Engineer: The target is the N,N'-diacetylchitobiose-specific phosphotransferase enzyme IIA component from the Terrabacteria group.

Target sequence: MEENMQEKLEEIAMMIIANSGQARSDAFAALQEAKKGNFEDAEKILKEAEESLQTAHESHRELLKMDASGEVTQVSILLCHAQDHLMGSALALDLIREMIVLYQK

Starting nanobody sequence: QLQLVESGGGLVQAGGSMRLSCAASGSISKSLMGWHRQAPGKQRELVAAIAGDVTYYDDSVKGRFTISRDNTKNTVYLQMNSLKVEDTAVYYCARLDVKGGKFDRYWGQGTQVTVSS

Predicted complex (target, then binder):
């Protein structure tokens, strides 16, 4: 079954946004557990956040492959929005990982 | 193999409502789930999609159709209100996963929706 390229780009953007959002949400939940001293729970939740972020990165990698092959002919606001979510969530996860270390001291 | 089972289709009068369901055999929490439709003689087109809390609707159905999901039941729904004769089509549930940087798409068997005037 032949796929519509515009539909595929929209689906990829949605995957990036959704998984980035989930990663960010879980990272903050992990931080809240660490603030309570629940470091085992914090680490479990942080691992879930990392898995969601990995899914977002894999989706973004597919976008980059499509761009490299010439299949992305213009950058939509939706694609920009998706990349903003990914980069923001990646930074948030990195910062929260360090904050959890600080709470363990 | 992953299975998607649609239900809820049938005959409805224009202006009526109908709810489609799609049960997945595995977790959908990290997947994009969608509804596509194919009218006679036309290509299959994306109608609505959901990933996490993010939703998409084709312009032709905005304000009339609502996609939702229940991750505990691994089920996605399409609530169709204010149905029109042009909504007549076979509706397919679709699942999109990413694995190792590669997209895997799965389709259900389809359920017929017929809107009579």
């Amino acid at each position: 079954m032949e796929e519509n390229m515009q539909e595929k780009l929209e689906e990829i953007a949605m995957m990036i946004i959704a998984n980035s959002g989930q990663a960010r949400s879980d990272a903050f939940a992990a931080l809240q557990e660490a603030k309570k001293g629940n470091f085992e729970d914090a680490e479990k939740i942080l691992k879930e956040a990392e898995e969601s972020l990995q899914t977002a990165h894999e989706s973004h990698r597919e976008l980059l492959k499509m761009d490299a092959s010439g299949e992305v002919t213009q950058v939509s606001i939706l694609l920009c929005h998706a990349q903003d979510h990914l980069m923001g969530s990646a930074l948030a996860l990195d910062l929260i990982r360090e904050m959890i270390v600080l709470y363990q001291k | 193999q992953l299975q998607l089972v649609e239900s809820g289709g049938g005959l409805v009068q224009a202006g009526g409502s109908m709810r489609l369901s799609c049960a997945a055999s595995g977790s959908i929490s990290k997947s994009l789930m969608g509804w596509h439709r194919q009218a006679p003689g036309k290509q299959r087109e994306l109608v609505a999609a959901i990933a996490g809390d993010v939703t998409y609707y084709d312009d032709s159905v905005k304000g009339r159709f609502t996609i939702s999901r229940d991750n505990t039941k691994n089920t996605v729904y399409l609530q169709m209100n204010s149905l029109k004769v042009e909504d007549t089509a076979v509706y397919y549930c679709a699942r999109l996963d990413v694995k190792g940087g590669k997209f895997d798409r799965y389709w259900g068997q389809g359920t017929q929706v017929t809107v009579s005037s």

Analyst: Every structure and effect here comes from comparing computed predictions of the interface, and none is measured.

Engineer: Numbering each chain sequentially, what does K99S in the nanobody's CDR3 do?

Analyst: It is predicted to be neutral. Lysine only grazes target E58, and serine does the same. The lysine forms no salt bridge there, which probably explains why its charge is dispensable. The starting design remains the template.

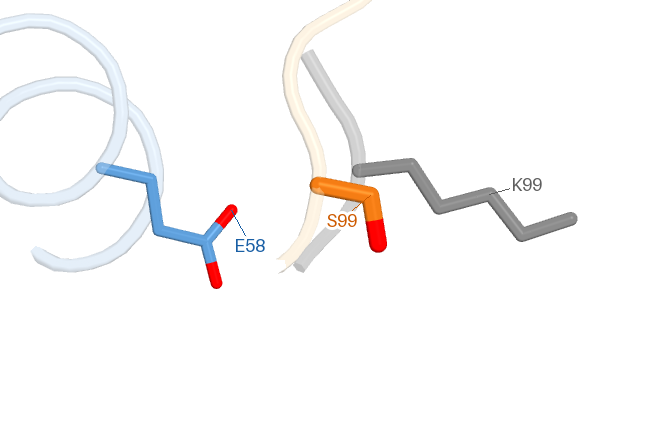
K99S beside target E58, with the old side chain gray, the new one orange and target residues blue. Each close-up shows one of several predicted models, with close polar atoms joined by dashes; the text follows the consensus of the predictions, so the two can differ.

Engineer: What about A51Y+F103M, in CDR2 and CDR3?

Analyst: The pair is predicted to impair binding, so the template stays. Binder A51 rests against target M14, while tyrosine also reaches M15 and A18 and hydrogen bonds to N19. At binder position 103, methionine keeps the phenylalanine's contacts with target I12 and E62 but drops S59. Nearby, binder V54 loses target I17 and binder Y56 loses target E10. The larger ring may displace its CDR2 neighbours, though either substitution could be responsible.

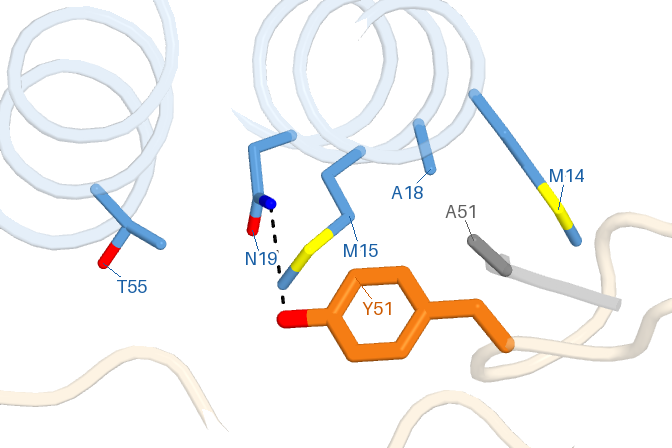
A51Y with target M14, M15, A18, N19 and T55.

Engineer: How does A51D+G100R fare?

Analyst: It is predicted to be strongly deleterious. In the template, binder A51 touches target M14, and G100 in CDR3 lies at the fringe of target E58. The variant cannot be placed reliably, so its contacts are unknown. A carboxylate against methionine could be costly, as could losing a flexible glycine, but this round cannot separate the two.

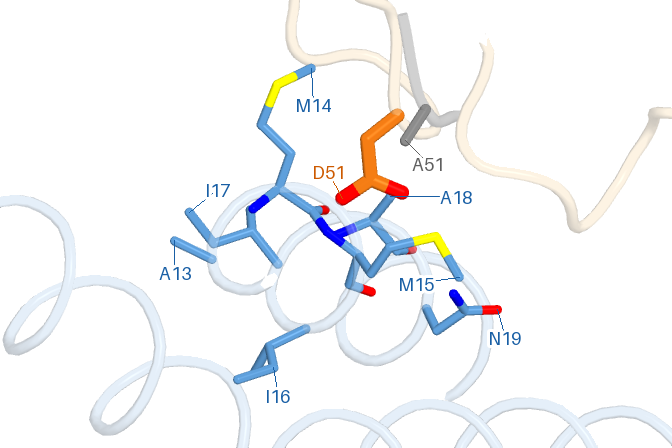
A51D laid onto the template's pose, with target A13 through N19.

Engineer: And K30L+G101R, in CDR1 and CDR3?

Analyst: These are predicted to impair binding severely. Binder K30 lies against target E51, and the backbone of binder G101 hydrogen bonds to target K65. No dependable arrangement emerges for the variant. Plausibly, leucine removes a useful charge near the glutamate, or arginine strains the loop and brings a like charge toward the target lysine.

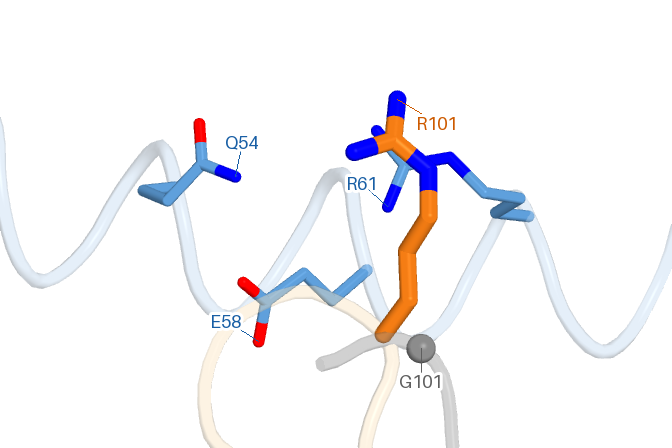
G101R laid onto the template's pose, with target Q54, E58 and R61.

Engineer: What happens with K30I+G100P in the same loops?

Analyst: The prediction is strongly deleterious, and the template is unchanged. Isoleucine puts a branched, uncharged side chain where lysine meets target E51, while proline restricts a backbone that skirts target E58. Either might disturb the fit, but the modelled complex is too uncertain to show new contacts.

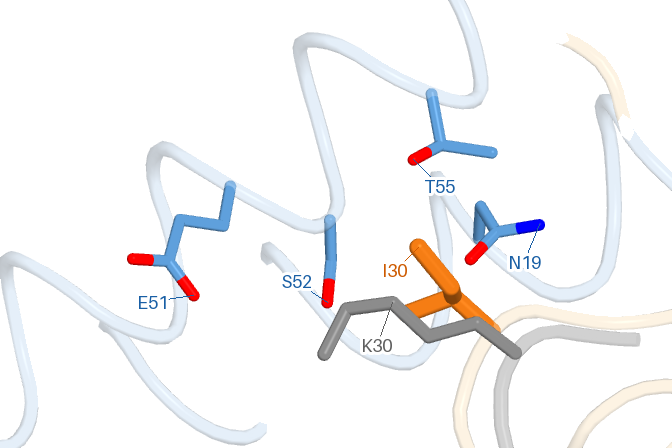
K30I with target N19, E51, S52 and T55.

Engineer: What does L96R do at the base of CDR3?

Analyst: It is predicted to improve binding. Leucine simply rests against target E11, whereas arginine forms salt bridges with target E3 and E11 and lies along M15. A long cationic side chain seems well suited to this mix of acidic and nonpolar surface. Elsewhere, binder K30 gains a backbone hydrogen bond to target N19 and binder F103 reaches target K8, although binder V98 leaves target M15. This variant becomes the template.

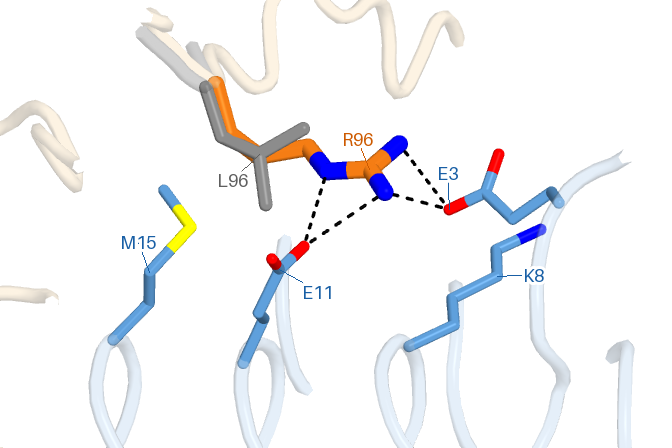
L96R with target E3, K8, E11 and M15.

Engineer: On that template, how does G100R+G101A+F103L in CDR3 fare?

Analyst: Together they are predicted to impair binding greatly. The nanobody shifts on the target. Binder A101 lacks the glycine's hydrogen bond to target K65, and binder R100 only brushes target M15. Binder F103 sits against target K8, I12, M15 and E62, but leucine finds no lasting partner. Binder K30 also loses its bond to target N19. The original loop may help position the whole nanobody, though no single substitution can be blamed.

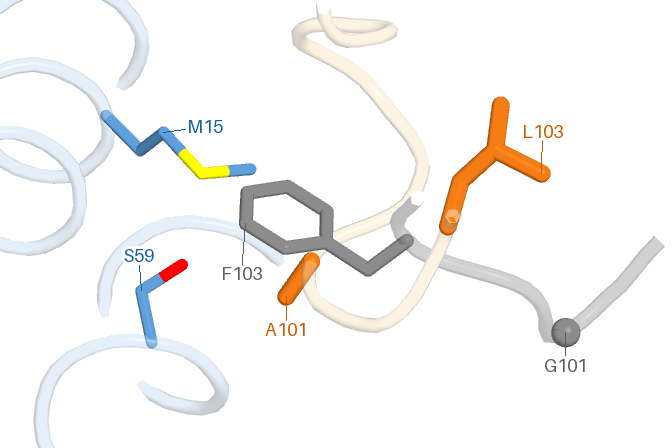
F103L and G101A with target M15 and S59, the old binder laid onto the new pose.

Engineer: What about L32R in CDR1 with F103Q in CDR3?

Analyst: L32R+F103Q is predicted to be highly deleterious. Binder L32 covers target E11, M14 and M15, and binder F103 covers the patch around target I12 and M15. Making both polar presumably sacrifices hydrophobic packing, but the variant has no trustworthy placement to confirm that.

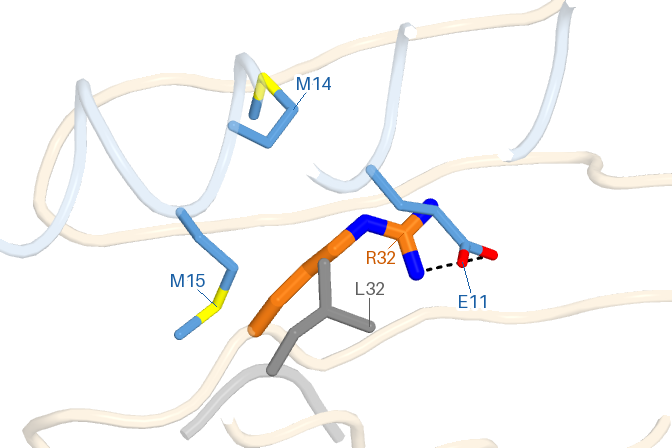
L32R with target E11, M14 and M15.

Engineer: How does K30N+A51M+T55Y, across CDR1 and CDR2, compare?

Analyst: It is predicted to impair binding and is not kept. Asparagine at binder position 30 loses the hydrogen bond to target N19 and the contacts with E51, S52 and T55. Binder M51 meets target M15 and A18 instead of M14, while binder Y55, like the threonine, hardly reaches target M14. The shorter residue at 30 or the bulkier one at 51 could account for the result.

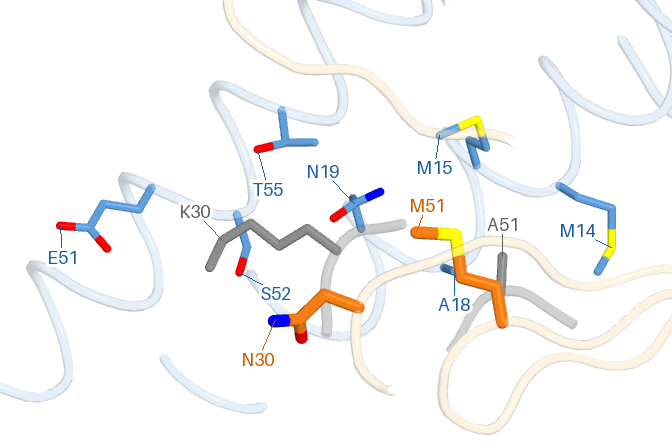
A51M and K30N with target M14, M15, A18, N19, E51, S52 and T55.

Engineer: And K30R+V54L, also in CDR1 and CDR2?

Analyst: This pair is predicted to be beneficial. Binder R30 keeps the backbone bond to target N19, adds salt bridges to E48 and E51, and hydrogen bonds to S52 and the E48 backbone. Binder L54 retains target M14 and I17 but gives up A18. The arginine's reach and multiple hydrogen bond donors offer a likely explanation, although its effect is not isolated. Both substitutions enter the template.

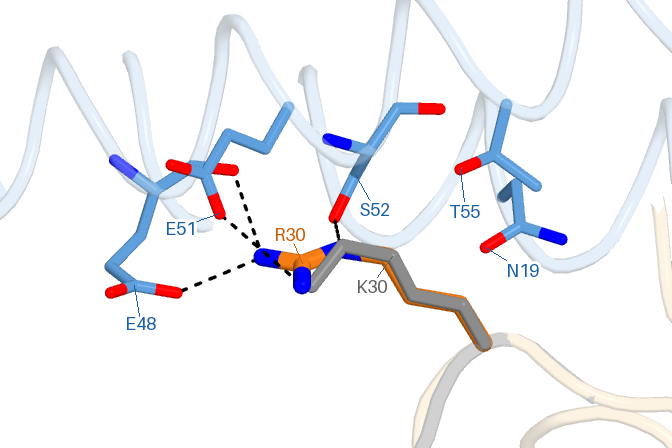
K30R with target N19, E48, E51, S52 and T55.

Engineer: What does A51Y+L54V do within CDR2?

Analyst: It is predicted to impair binding sharply. Binder V54 regains target A18, and binder Y51 again extends beyond target M14 to M15, A18 and N19. As tyrosine hydrogen bonds to target N19, binder R30 loses its own bond to that residue and its links to target E48. The local gain appears to come at CDR1's expense.

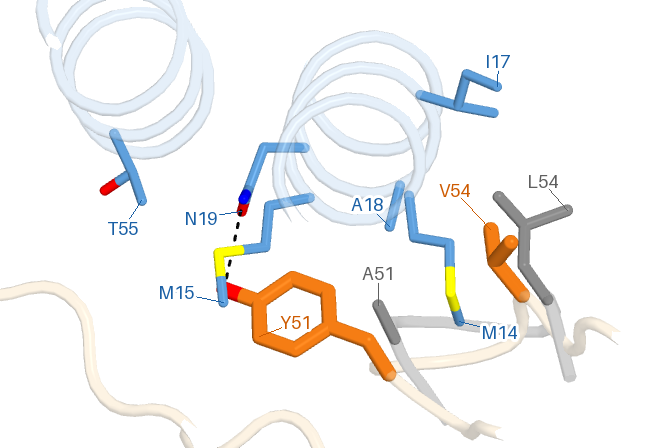
A51Y and L54V with target M14, M15, I17, A18, N19 and T55.

Engineer: What about R30S+A49V+A51Y, in CDR1 and CDR2?

Analyst: A large deleterious effect is predicted. Binder S30 makes no steady contact, so the arginine's network with target N19, E48, E51 and S52 disappears. Binder V49 meets target M14 more fully than alanine does, and binder Y51 bonds to target N19, but binder L32 loses target M14. The added CDR2 contacts seem a poor exchange for those of CDR1.

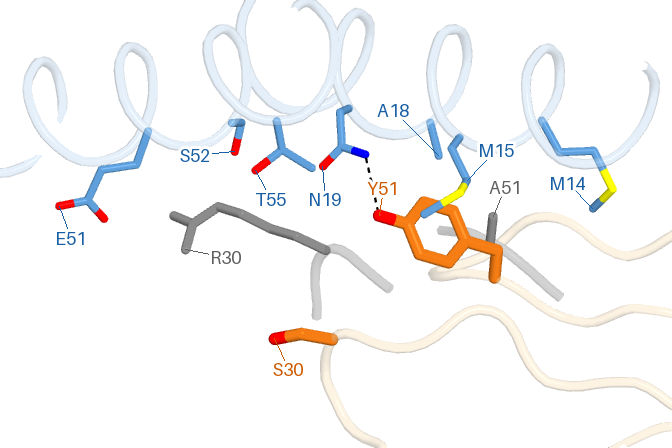
R30S and A51Y with target M14, M15, A18, N19, E51, S52 and T55.

Engineer: How does R30F+I50S fare in those loops?

Analyst: It is predicted to be strongly deleterious. Binder F30 lies against target E51, S52 and T55 without any of the arginine's salt bridges or hydrogen bonds, suggesting that bulk alone does not satisfy this polar patch. Binder I50 only skims target M14, and serine loses even that. I50S might also alter the nanobody's own packing, so the cause remains open.

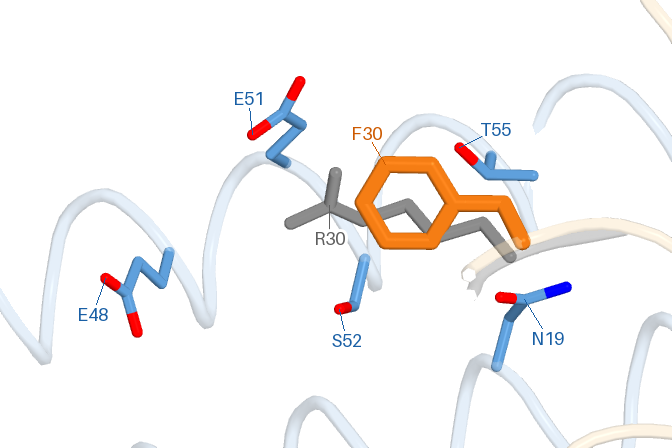
R30F with target N19, E48, E51, S52 and T55.

Engineer: What does A49Y do by itself in CDR2?

Analyst: It is predicted to impair binding. Tyrosine presses against target M14, which alanine scarcely reaches, but binder L32 and A51 both lose that methionine, and framework residue L46 loses target E7. The ring probably crowds out neighbours that already fit the helix.

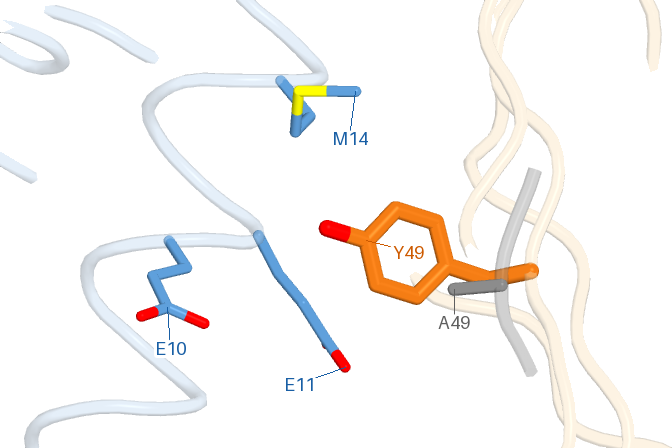
A49Y with target E10, E11 and M14.

Engineer: And A51F alone?

Analyst: That substitution is predicted to impair binding severely, leaving the template as it is. Phenylalanine adds target M15, A18 and N19 to the alanine's contact with M14. However, binder R30 loses its bonds to target N19 and E48, and binder R96 comes close to the like charge of target K8. This round isolates position 51 and suggests that bulk there disturbs the seating of other loops, consistent with the tyrosine and methionine variants.

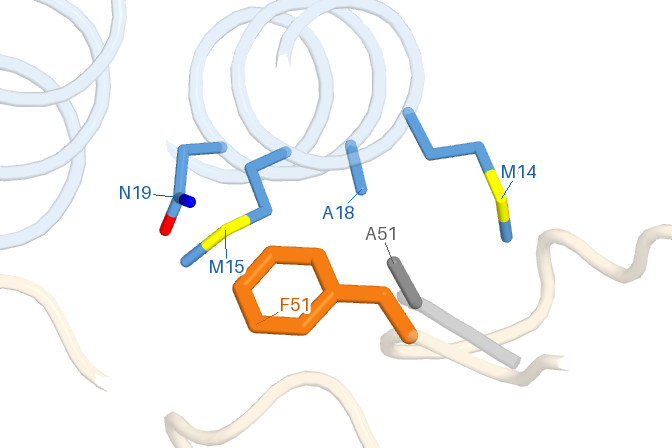
A51F with target M14, M15, A18 and N19.

Engineer: What happens with R30K+Y56R+D104T, one in each CDR?

Analyst: The combination is predicted to improve binding and becomes the template. Binder R56 keeps the tyrosine's contact with target M14 and adds a salt bridge to E10. Binder K30 gives up the arginine's salt bridges but retains the backbone bond to target N19 and lies against E51, S52 and T55. Neither residue at binder position 104 has a stable target contact, though removing a negative charge may suit this acidic surface. The new salt bridge is a plausible contributor, but the three effects are not separated.

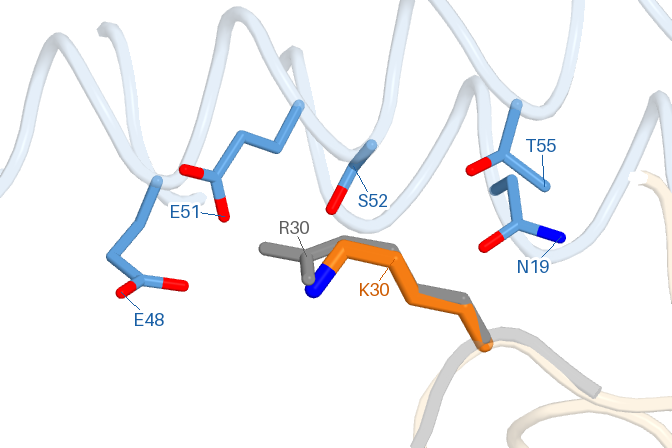
R30K with target N19, E48, E51, S52 and T55.

Engineer: Which design ranks best overall?

Analyst: This template does, and it is predicted to improve binding greatly over the start, with a confidently modelled interface. It carries V54L+Y56R+L96R+D104T, and position 30 is lysine again.

Its sequence is: QLQLVESGGGLVQAGGSMRLSCAASGSISKSLMGWHRQAPGKQRELVAAIAGDLTRYDDSVKGRFTISRDNTKNTVYLQMNSLKVEDTAVYYCARRDVKGGKFTRYWGQGTQVTVSS

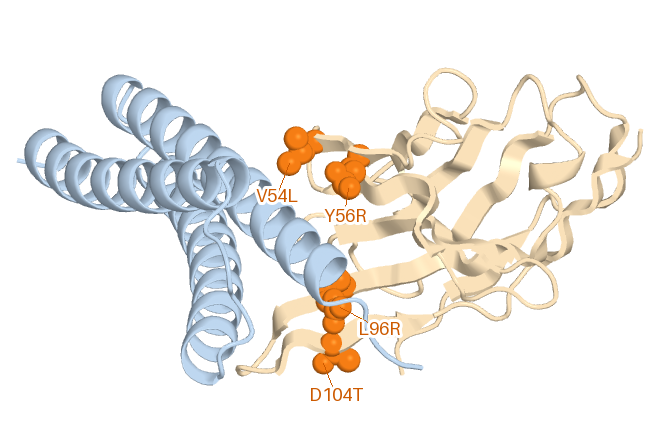
The whole final complex, with the target pale blue, the binder pale orange and side chains that differ from the start as orange spheres.

Engineer: What does this target want from a binder?

Analyst: The predictions favor a snug hydrophobic centre bordered by long, positively charged side chains. Binder L32, A51 and L54 gather around target M14, while binder F103 covers target I12 and M15. Around them, binder R96 pairs with target E3 and E11, binder R105 with target E11, and binder R56 with target E10. Of these, only R96 has its benefit isolated. Binder position 30 does best with lysine or arginine, facing target N19 and E51, and the backbone of binder G101 holds target K65.

The predictions argue against aromatic bulk at binder positions 49 and 51, even when it adds contacts. They also disfavor uncharged residues at 30 and replacing binder L32, G100, G101 or F103, although that evidence comes only from combined substitutions. The favored design keeps small residues close against the target's helix and reaches its glutamates with long cationic ones.